Mutating a nanobody against the exodeoxyribonuclease 7 small subunit

The target is the exodeoxyribonuclease 7 small subunit from Anaerolineaceae.

Target sequence: MTKKTTAITQTPVEELSYEQAYAELDGIVALLEQEQTDLEATIGWFERGQALAKHCQQLLDQAELRIRTLGGELPEDKSDDV

Starting nanobody, numbered sequentially along the chain: QVQLVESGGGLVQAGGSLRLSCAASGSTSRLRVMGWYRQAPGKQRELVAVIIVGGFISYADSVEGRSTISSDNAKNTVYLQLSSLKPEDTAVYYCNAIVRKSDYSGERDDYWGQGTQVTVSS

All structures and outcomes here are computed rather than measured, with each mutation judged by how a modelled interface responds.

The first trial changes the nanobody's asparagine 96 to aspartate. Asn96, in the CDR3 loop, forms a hydrogen bond with the target's Gln34. The mutation is predicted to be neutral. Aspartate keeps the bond, probably because it has a similar shape and also offers an oxygen to the glutamine's amide. The starting sequence remains the working design, the best so far and the one each trial builds on and is compared with.

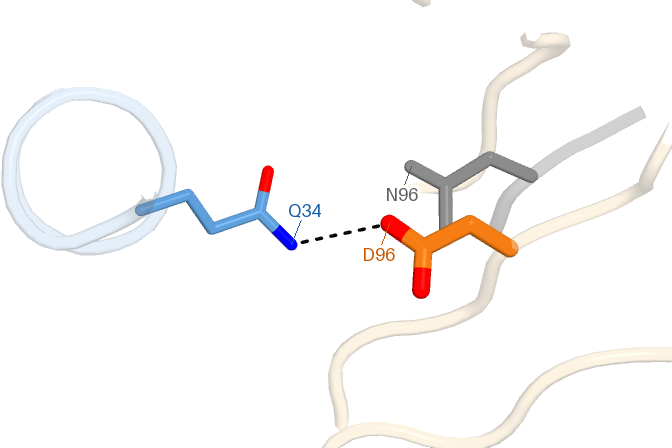
Asparagine 96 to aspartate beside the target's Gln34, with the old side chain gray, the new one orange and target residues blue. Throughout, dashed lines are the polar contacts of just the one model drawn; a bond that most other predictions lack is treated as absent in the text.

Next, serine 58 in CDR2 is changed to valine. The serine packs against the target's Trp45 and hydrogen bonds to it. The predicted effect is neutral, and serine stays. Valine cannot form that side-chain bond, but it touches the target's Trp45 and Thr5. The nanobody also shifts, gaining some contacts and losing others, and these changes may cancel out.

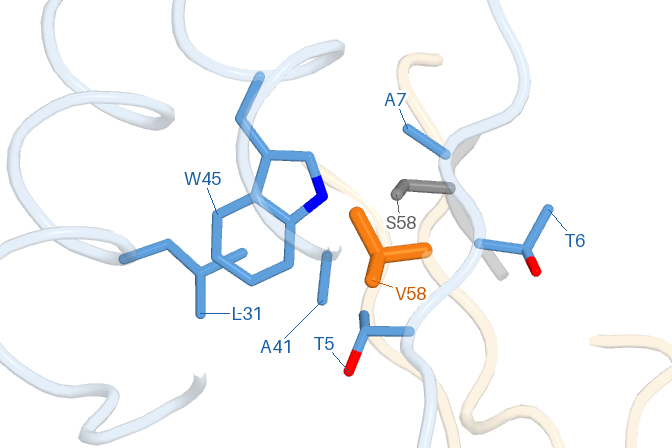
Serine 58 to valine, with target residues including Thr5, Leu31, Ala41 and Trp45.

The neighboring isoleucine 57 is changed to arginine. Ile57 meets the target through a backbone hydrogen bond to Gln10. This mutation is predicted to be beneficial, and Arg57 enters the working design. The backbone bond survives, and the arginine now rests against the target's Thr9. A long side chain with a polar tip plausibly suits this polar loop of the target better than a short, greasy one.

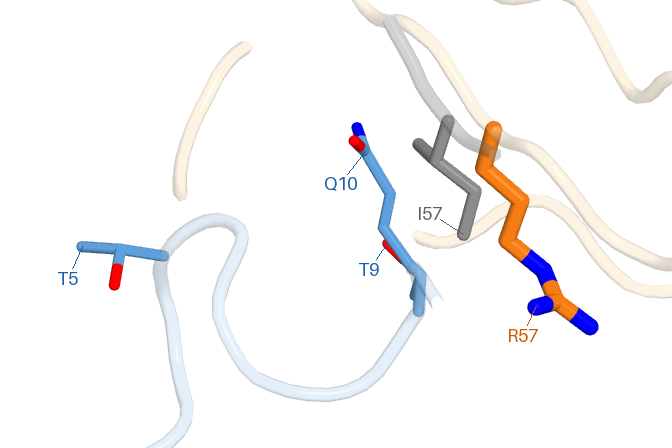
Isoleucine 57 to arginine, with the target's Thr5, Thr9 and Gln10.

Phenylalanine 56 to proline alters a CDR2 residue that lies against the target's Gln10, Glu24, Trp45 and Arg48. The change is predicted to be deleterious and is dropped. Proline only grazes the target, the nanobody shifts, and its framework residue Leu47 loses contact with the target's Asp38 and Trp45. Proline probably cannot fill the space left by the aromatic ring, and it also restricts the backbone.

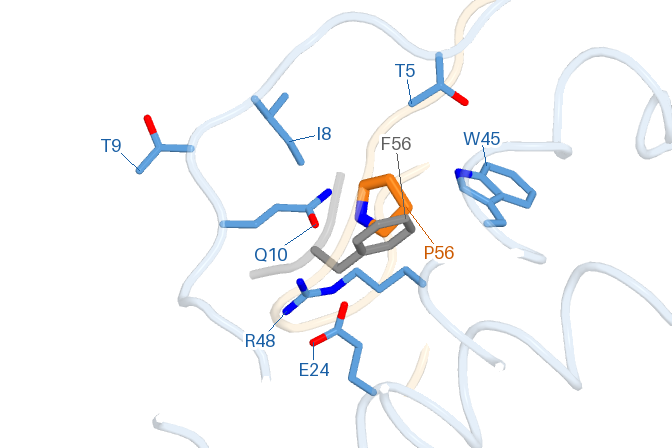
Phenylalanine 56 to proline, with target residues including Gln10, Glu24, Trp45 and Arg48.

Arginine 57 to leucine replaces the residue that touches the target's Thr9 and bonds through its backbone to Gln10. The prediction is deleterious, so arginine stays. Leucine loses both interactions and merely brushes the target's Ala7. A hydrophobic side chain seems less able to hold this loop close.

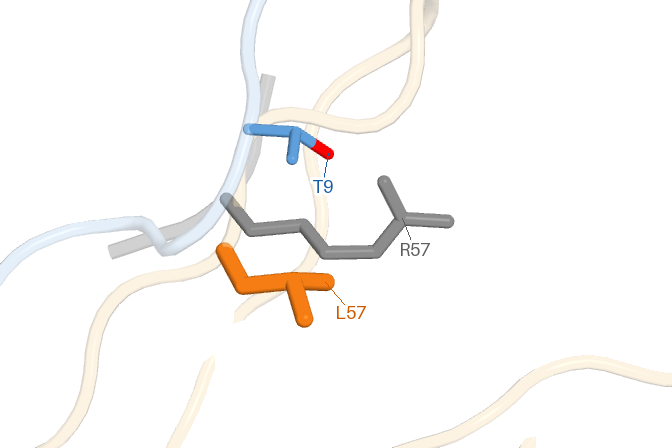
Arginine 57 to leucine, with the target's Thr9.

In CDR3, aspartate 110 is changed to arginine. Asp110 lies against the target's Gln34 and hydrogen bonds to it. The mutation is predicted to be neutral and is not kept. Arginine bonds to the target's Gln34 and the backbone of Ala30, and forms a salt bridge with Glu33. However, the nanobody's Phe56 loses the target's Trp45 and its Ile98 loses Gln34, which may offset those gains.

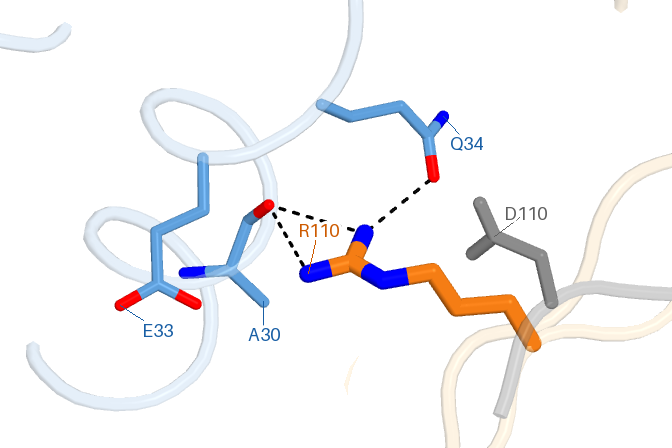
Aspartate 110 to arginine, with the target's Ala30, Glu33 and Gln34.

Tyrosine 59 to leucine changes a CDR2 residue with no consistent target contact in the working design. It is predicted to be deleterious and is discarded. Leucine makes no lasting contact either, while the nanobody's Leu47 and Val50 lose the target's Asp38 and Trp45, respectively. Direct contacts at position 59 do not explain the result, though the ring may help support the nanobody's binding surface.

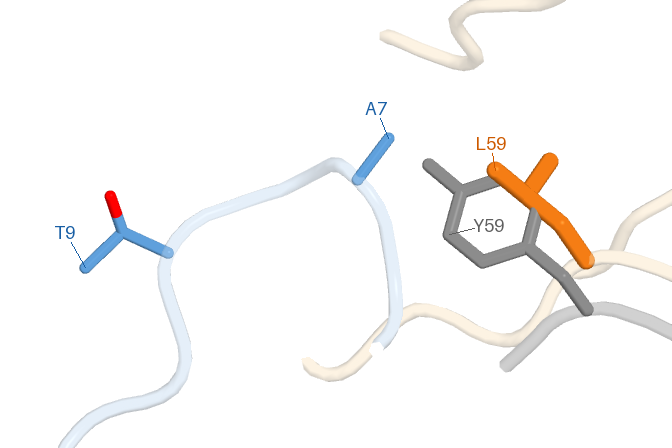
Tyrosine 59 to leucine, with the target's Ala7 and Thr9.

Arginine 57 to glycine removes the side chain from the residue that meets the target's Thr9 and Gln10. The predicted effect is deleterious, and Arg57 is retained. Glycine has no stable contact with the target, even through its backbone. Together with the leucine result, this suggests that a backbone hydrogen bond can depend on the side chain that helps position it.

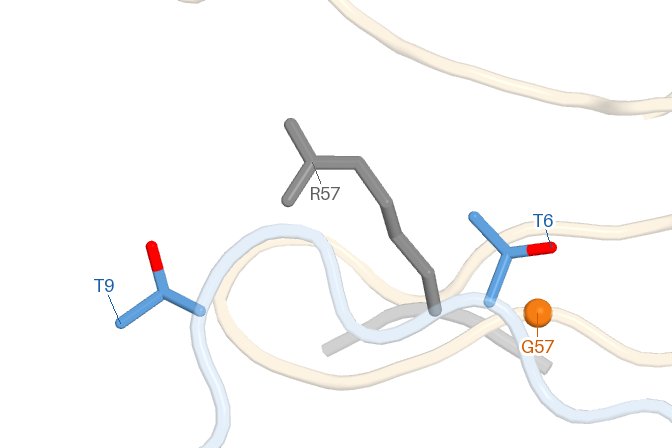
Arginine 57 to glycine, with the target's Thr6 and Thr9.

Isoleucine 98 to valine shortens a CDR3 side chain that sits against the target's Ala30 and Gln34. This is predicted to be deleterious, and isoleucine stays. Valine still touches Ala30 but no longer reaches Gln34, and the nanobody's Leu47 and Val50 also lose contacts. One extra carbon apparently helps to fill the space against the target's helix.

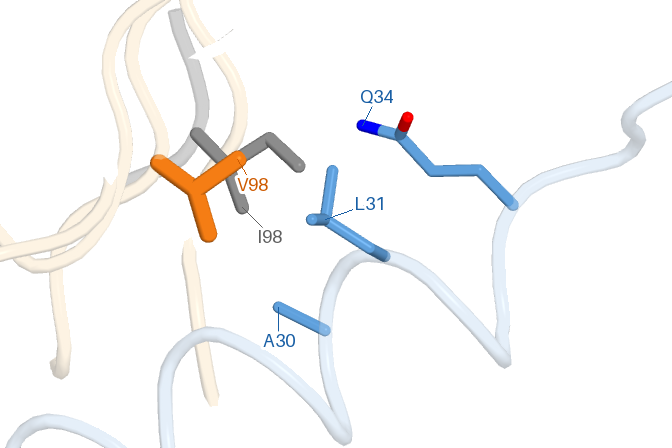
Isoleucine 98 to valine, with the target's Ala30, Leu31 and Gln34.

Serine 58 to methionine puts a longer side chain where serine touches and bonds to the target's Trp45. The mutation is predicted to be strongly deleterious and is rejected. The complex can no longer be modelled with confidence, so there are no reliable contacts to inspect. Since valine was tolerated, lack of room is a likelier cause than loss of the hydroxyl group.

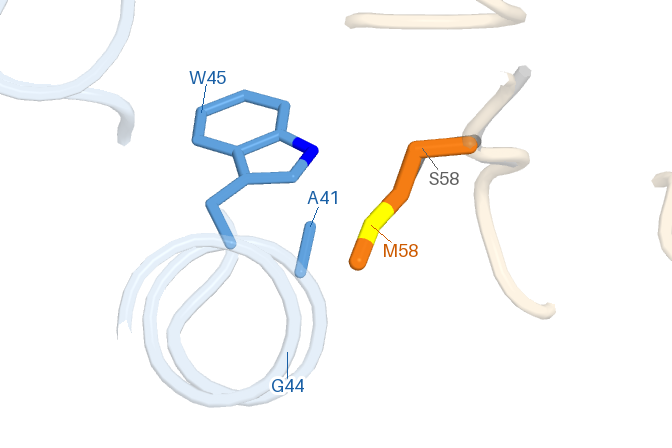
Serine 58 to methionine, with the target's Ala41, Gly44 and Trp45.

In CDR1, valine 33 is changed to leucine. Val33 nestles against the target's Gly27 and Leu31. The outcome is predicted to be deleterious, so valine remains. Leucine keeps Leu31 but loses Gly27, and the nanobody's Leu47, Val50 and Ile52 each give up contact with part of the target. A glycine lets a partner approach a helix closely, and the larger leucine may spoil that fit.

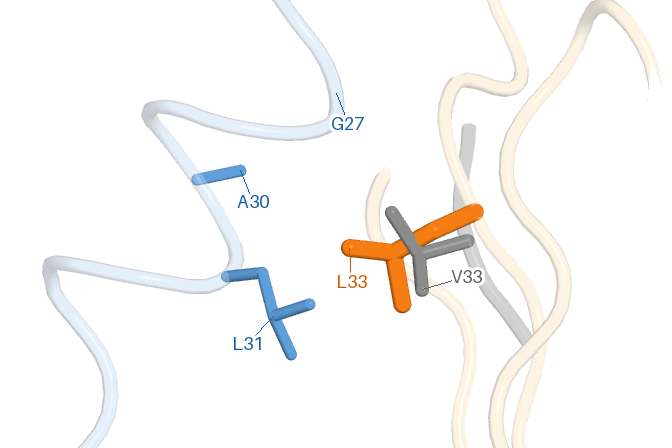
Valine 33 to leucine, with the target's Gly27, Ala30 and Leu31.

Glycine 54 to threonine adds a side chain at a CDR2 position that has no regular contact with the target. It is predicted to be beneficial, and Thr54 joins Arg57 in the working design. Threonine packs against the target's Ala23 and Glu24 and hydrogen bonds to Glu24, while the nanobody's Phe56 gains contact with the target's Ile28. With both a methyl and a hydroxyl group, threonine seems well matched to this partly nonpolar, partly acidic patch.

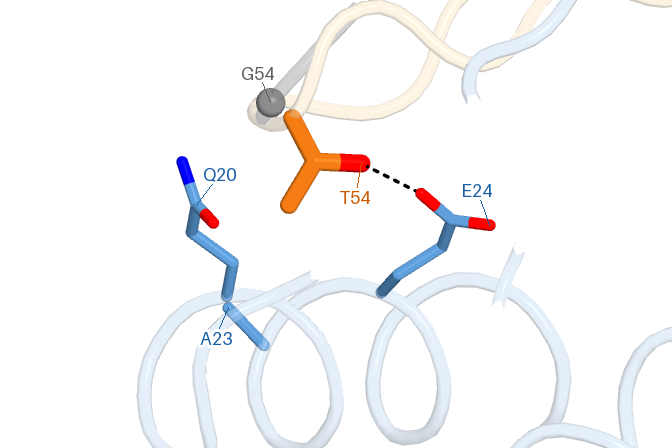
Glycine 54 to threonine, with the target's Gln20, Ala23 and Glu24.

Aspartate 110 is now changed to phenylalanine. In the current working design, Asp110 only skims the target's Gln34. The prediction is neutral, and aspartate stays. The ring lies against Gln34 but makes no hydrogen bond, and the nanobody's Val50 loses the target's Trp45. Added bulk alone appears to offer little at this polar site.

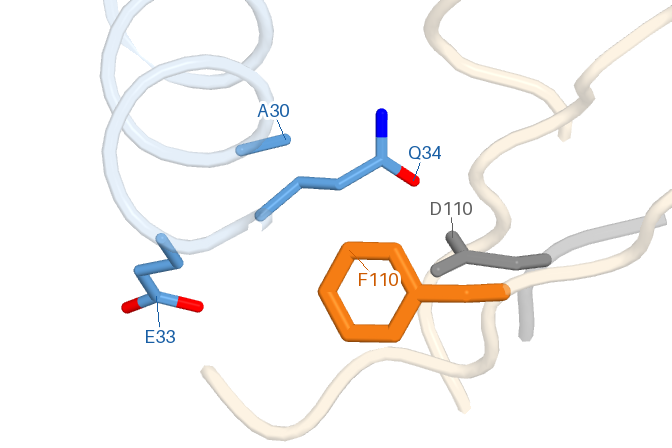
Aspartate 110 to phenylalanine, with the target's Ala30, Glu33 and Gln34.

Arginine 32 to phenylalanine replaces a CDR1 residue that forms a salt bridge with the target's Asp26. This too is predicted to be neutral and is not adopted. The ring spreads over the target's Asp26, Gly27 and Ala30, while the nanobody's Thr54 loses its bond to Glu24 and its Phe56 loses Ile28. The new packing may roughly compensate for the lost interactions.

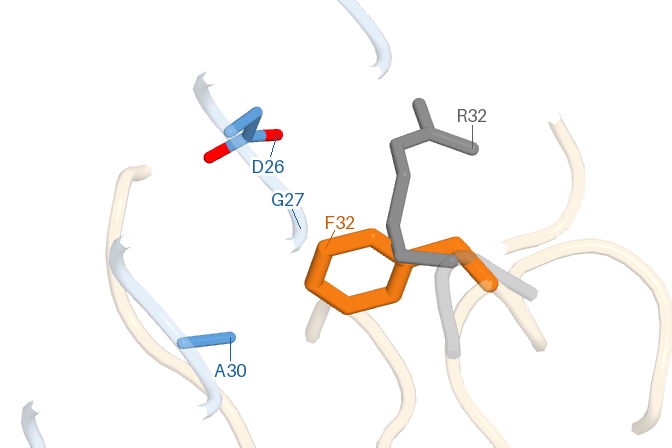
Arginine 32 to phenylalanine, with the target's Asp26, Gly27 and Ala30.

Isoleucine 98 to glycine takes away the side chain that touches the target's Ala30 and Gln34. The mutation is predicted to be deleterious and is set aside. Glycine makes no sustained contact, and gains by the nanobody's Arg32 and Arg57 do not make up for it. As with valine, the likely cost is unfilled space against the helix.

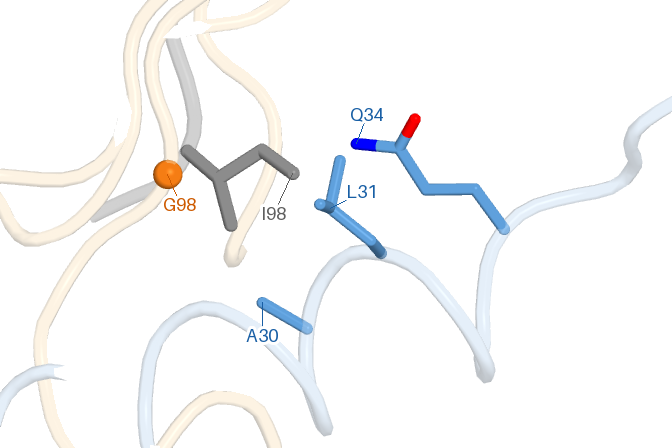
Isoleucine 98 to glycine, with the target's Ala30, Leu31 and Gln34.

Aspartate 110 to arginine is tried again, now with Thr54 present and Asp110 in only marginal contact with the target's Gln34. Here it is predicted to be beneficial, and Arg110 is carried forward. As before, arginine forms a salt bridge with the target's Glu33 and hydrogen bonds to Gln34 and the Ala30 backbone, while the nanobody's Ile98 loses Gln34. This time, however, the nanobody's Phe56 keeps the target's Trp45, and its Tyr37 gains Gln36. The aspartate also had less to lose, which may help explain why the same mutation fares differently in this background.

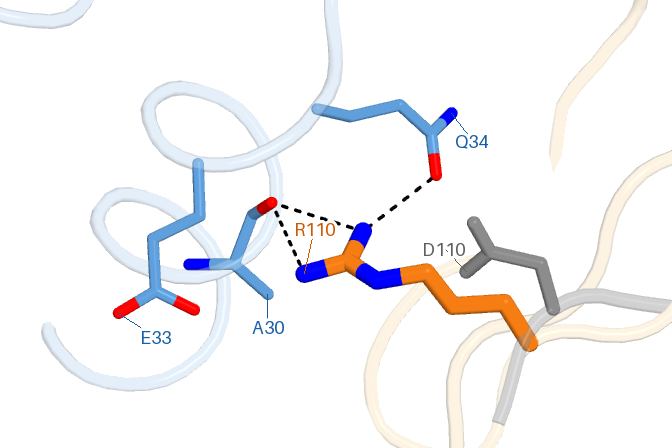
Aspartate 110 to arginine in the Thr54 background, with the target's Ala30, Glu33 and Gln34.

Phenylalanine 56 to leucine changes a residue now surrounded by the target's Gln10, Glu24, Ile28, Trp45 and Arg48. The predicted effect is strongly deleterious, so Phe56 stays. Leucine keeps these contacts except Trp45, and the nanobody's Tyr37 and Leu47 lose the target's Gln36 and Asp38, respectively. With the proline result, this suggests that the site favors a broad aromatic ring, although the contacts do not fully explain the size of the drop.

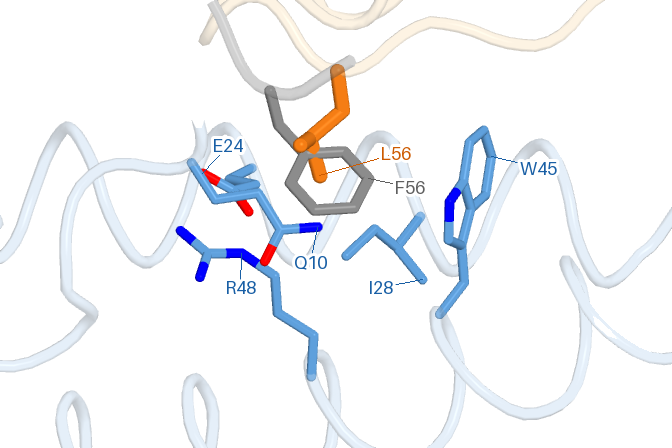
Phenylalanine 56 to leucine, with the target's Gln10, Glu24, Ile28, Trp45 and Arg48.

Tyrosine 59 is changed to arginine. In the present working design, Tyr59 rests against the target's Ile8. The mutation is predicted to be deleterious and is not kept. Arginine preserves that contact and adds a hydrogen bond to the backbone of the target's Thr6, while the nanobody's Arg100 stops packing against the target's Asp26. The local contacts again give no clear explanation, but both replacements are consistent with a supporting role for the tyrosine ring.

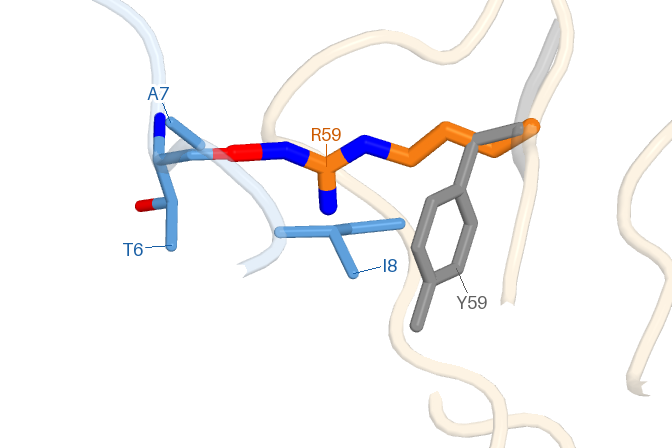
Tyrosine 59 to arginine, with the target's Thr6, Ala7 and Ile8.

The best design overall combines isoleucine 57 to arginine, glycine 54 to threonine and aspartate 110 to arginine. It is predicted to be a large improvement on the starting nanobody, and its interface is modelled with confidence.

Final sequence: QVQLVESGGGLVQAGGSLRLSCAASGSTSRLRVMGWYRQAPGKQRELVAVIIVTGFRSYADSVEGRSTISSDNAKNTVYLQLSSLKPEDTAVYYCNAIVRKSDYSGERDRYWGQGTQVTVSS

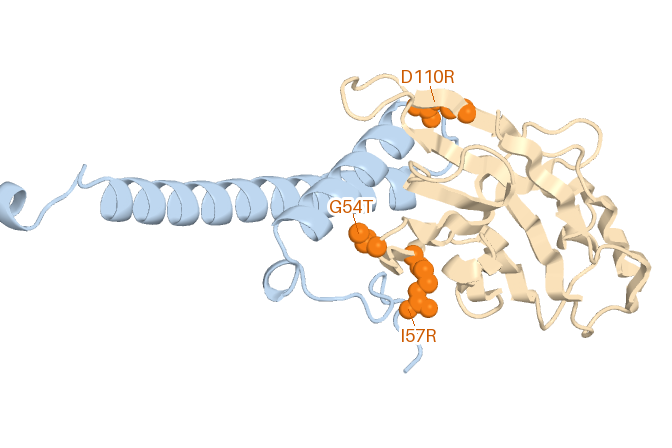
The whole final complex, with the target pale blue, the nanobody pale orange and the side chains that differ from the start as orange spheres.

Against this target, the predictions favor a closely fitted hydrophobic center. The nanobody's Val33, Leu47, Val50 and Ile52 together cover the target's Gly27, Ile28, Leu31 and Trp45, though only Val33 among them was varied. The nanobody does best with aromatic Phe56 beside the target's Trp45 and Arg48, a small residue at 58, full-length Ile98 against the target's Ala30, and tyrosine at 59.

Around that center, the predictions favor polar side chains that reach a partner: Thr54 at the target's Glu24, Arg57 along its Thr9 and Gln10, and, with Thr54 present, Arg110 at its Glu33 and Gln34. The nanobody's Arg32, Arg100 and Arg108 pair with the acidic Asp26 of the target, although position 32 also accepts phenylalanine. Position 96 bonds to the target's Gln34 as either asparagine or aspartate. The changes to avoid, by these predictions, are lengthening the side chains at 33 or 58, trimming the one at 98, putting leucine or glycine at 57, and giving up the rings at 56 or 59.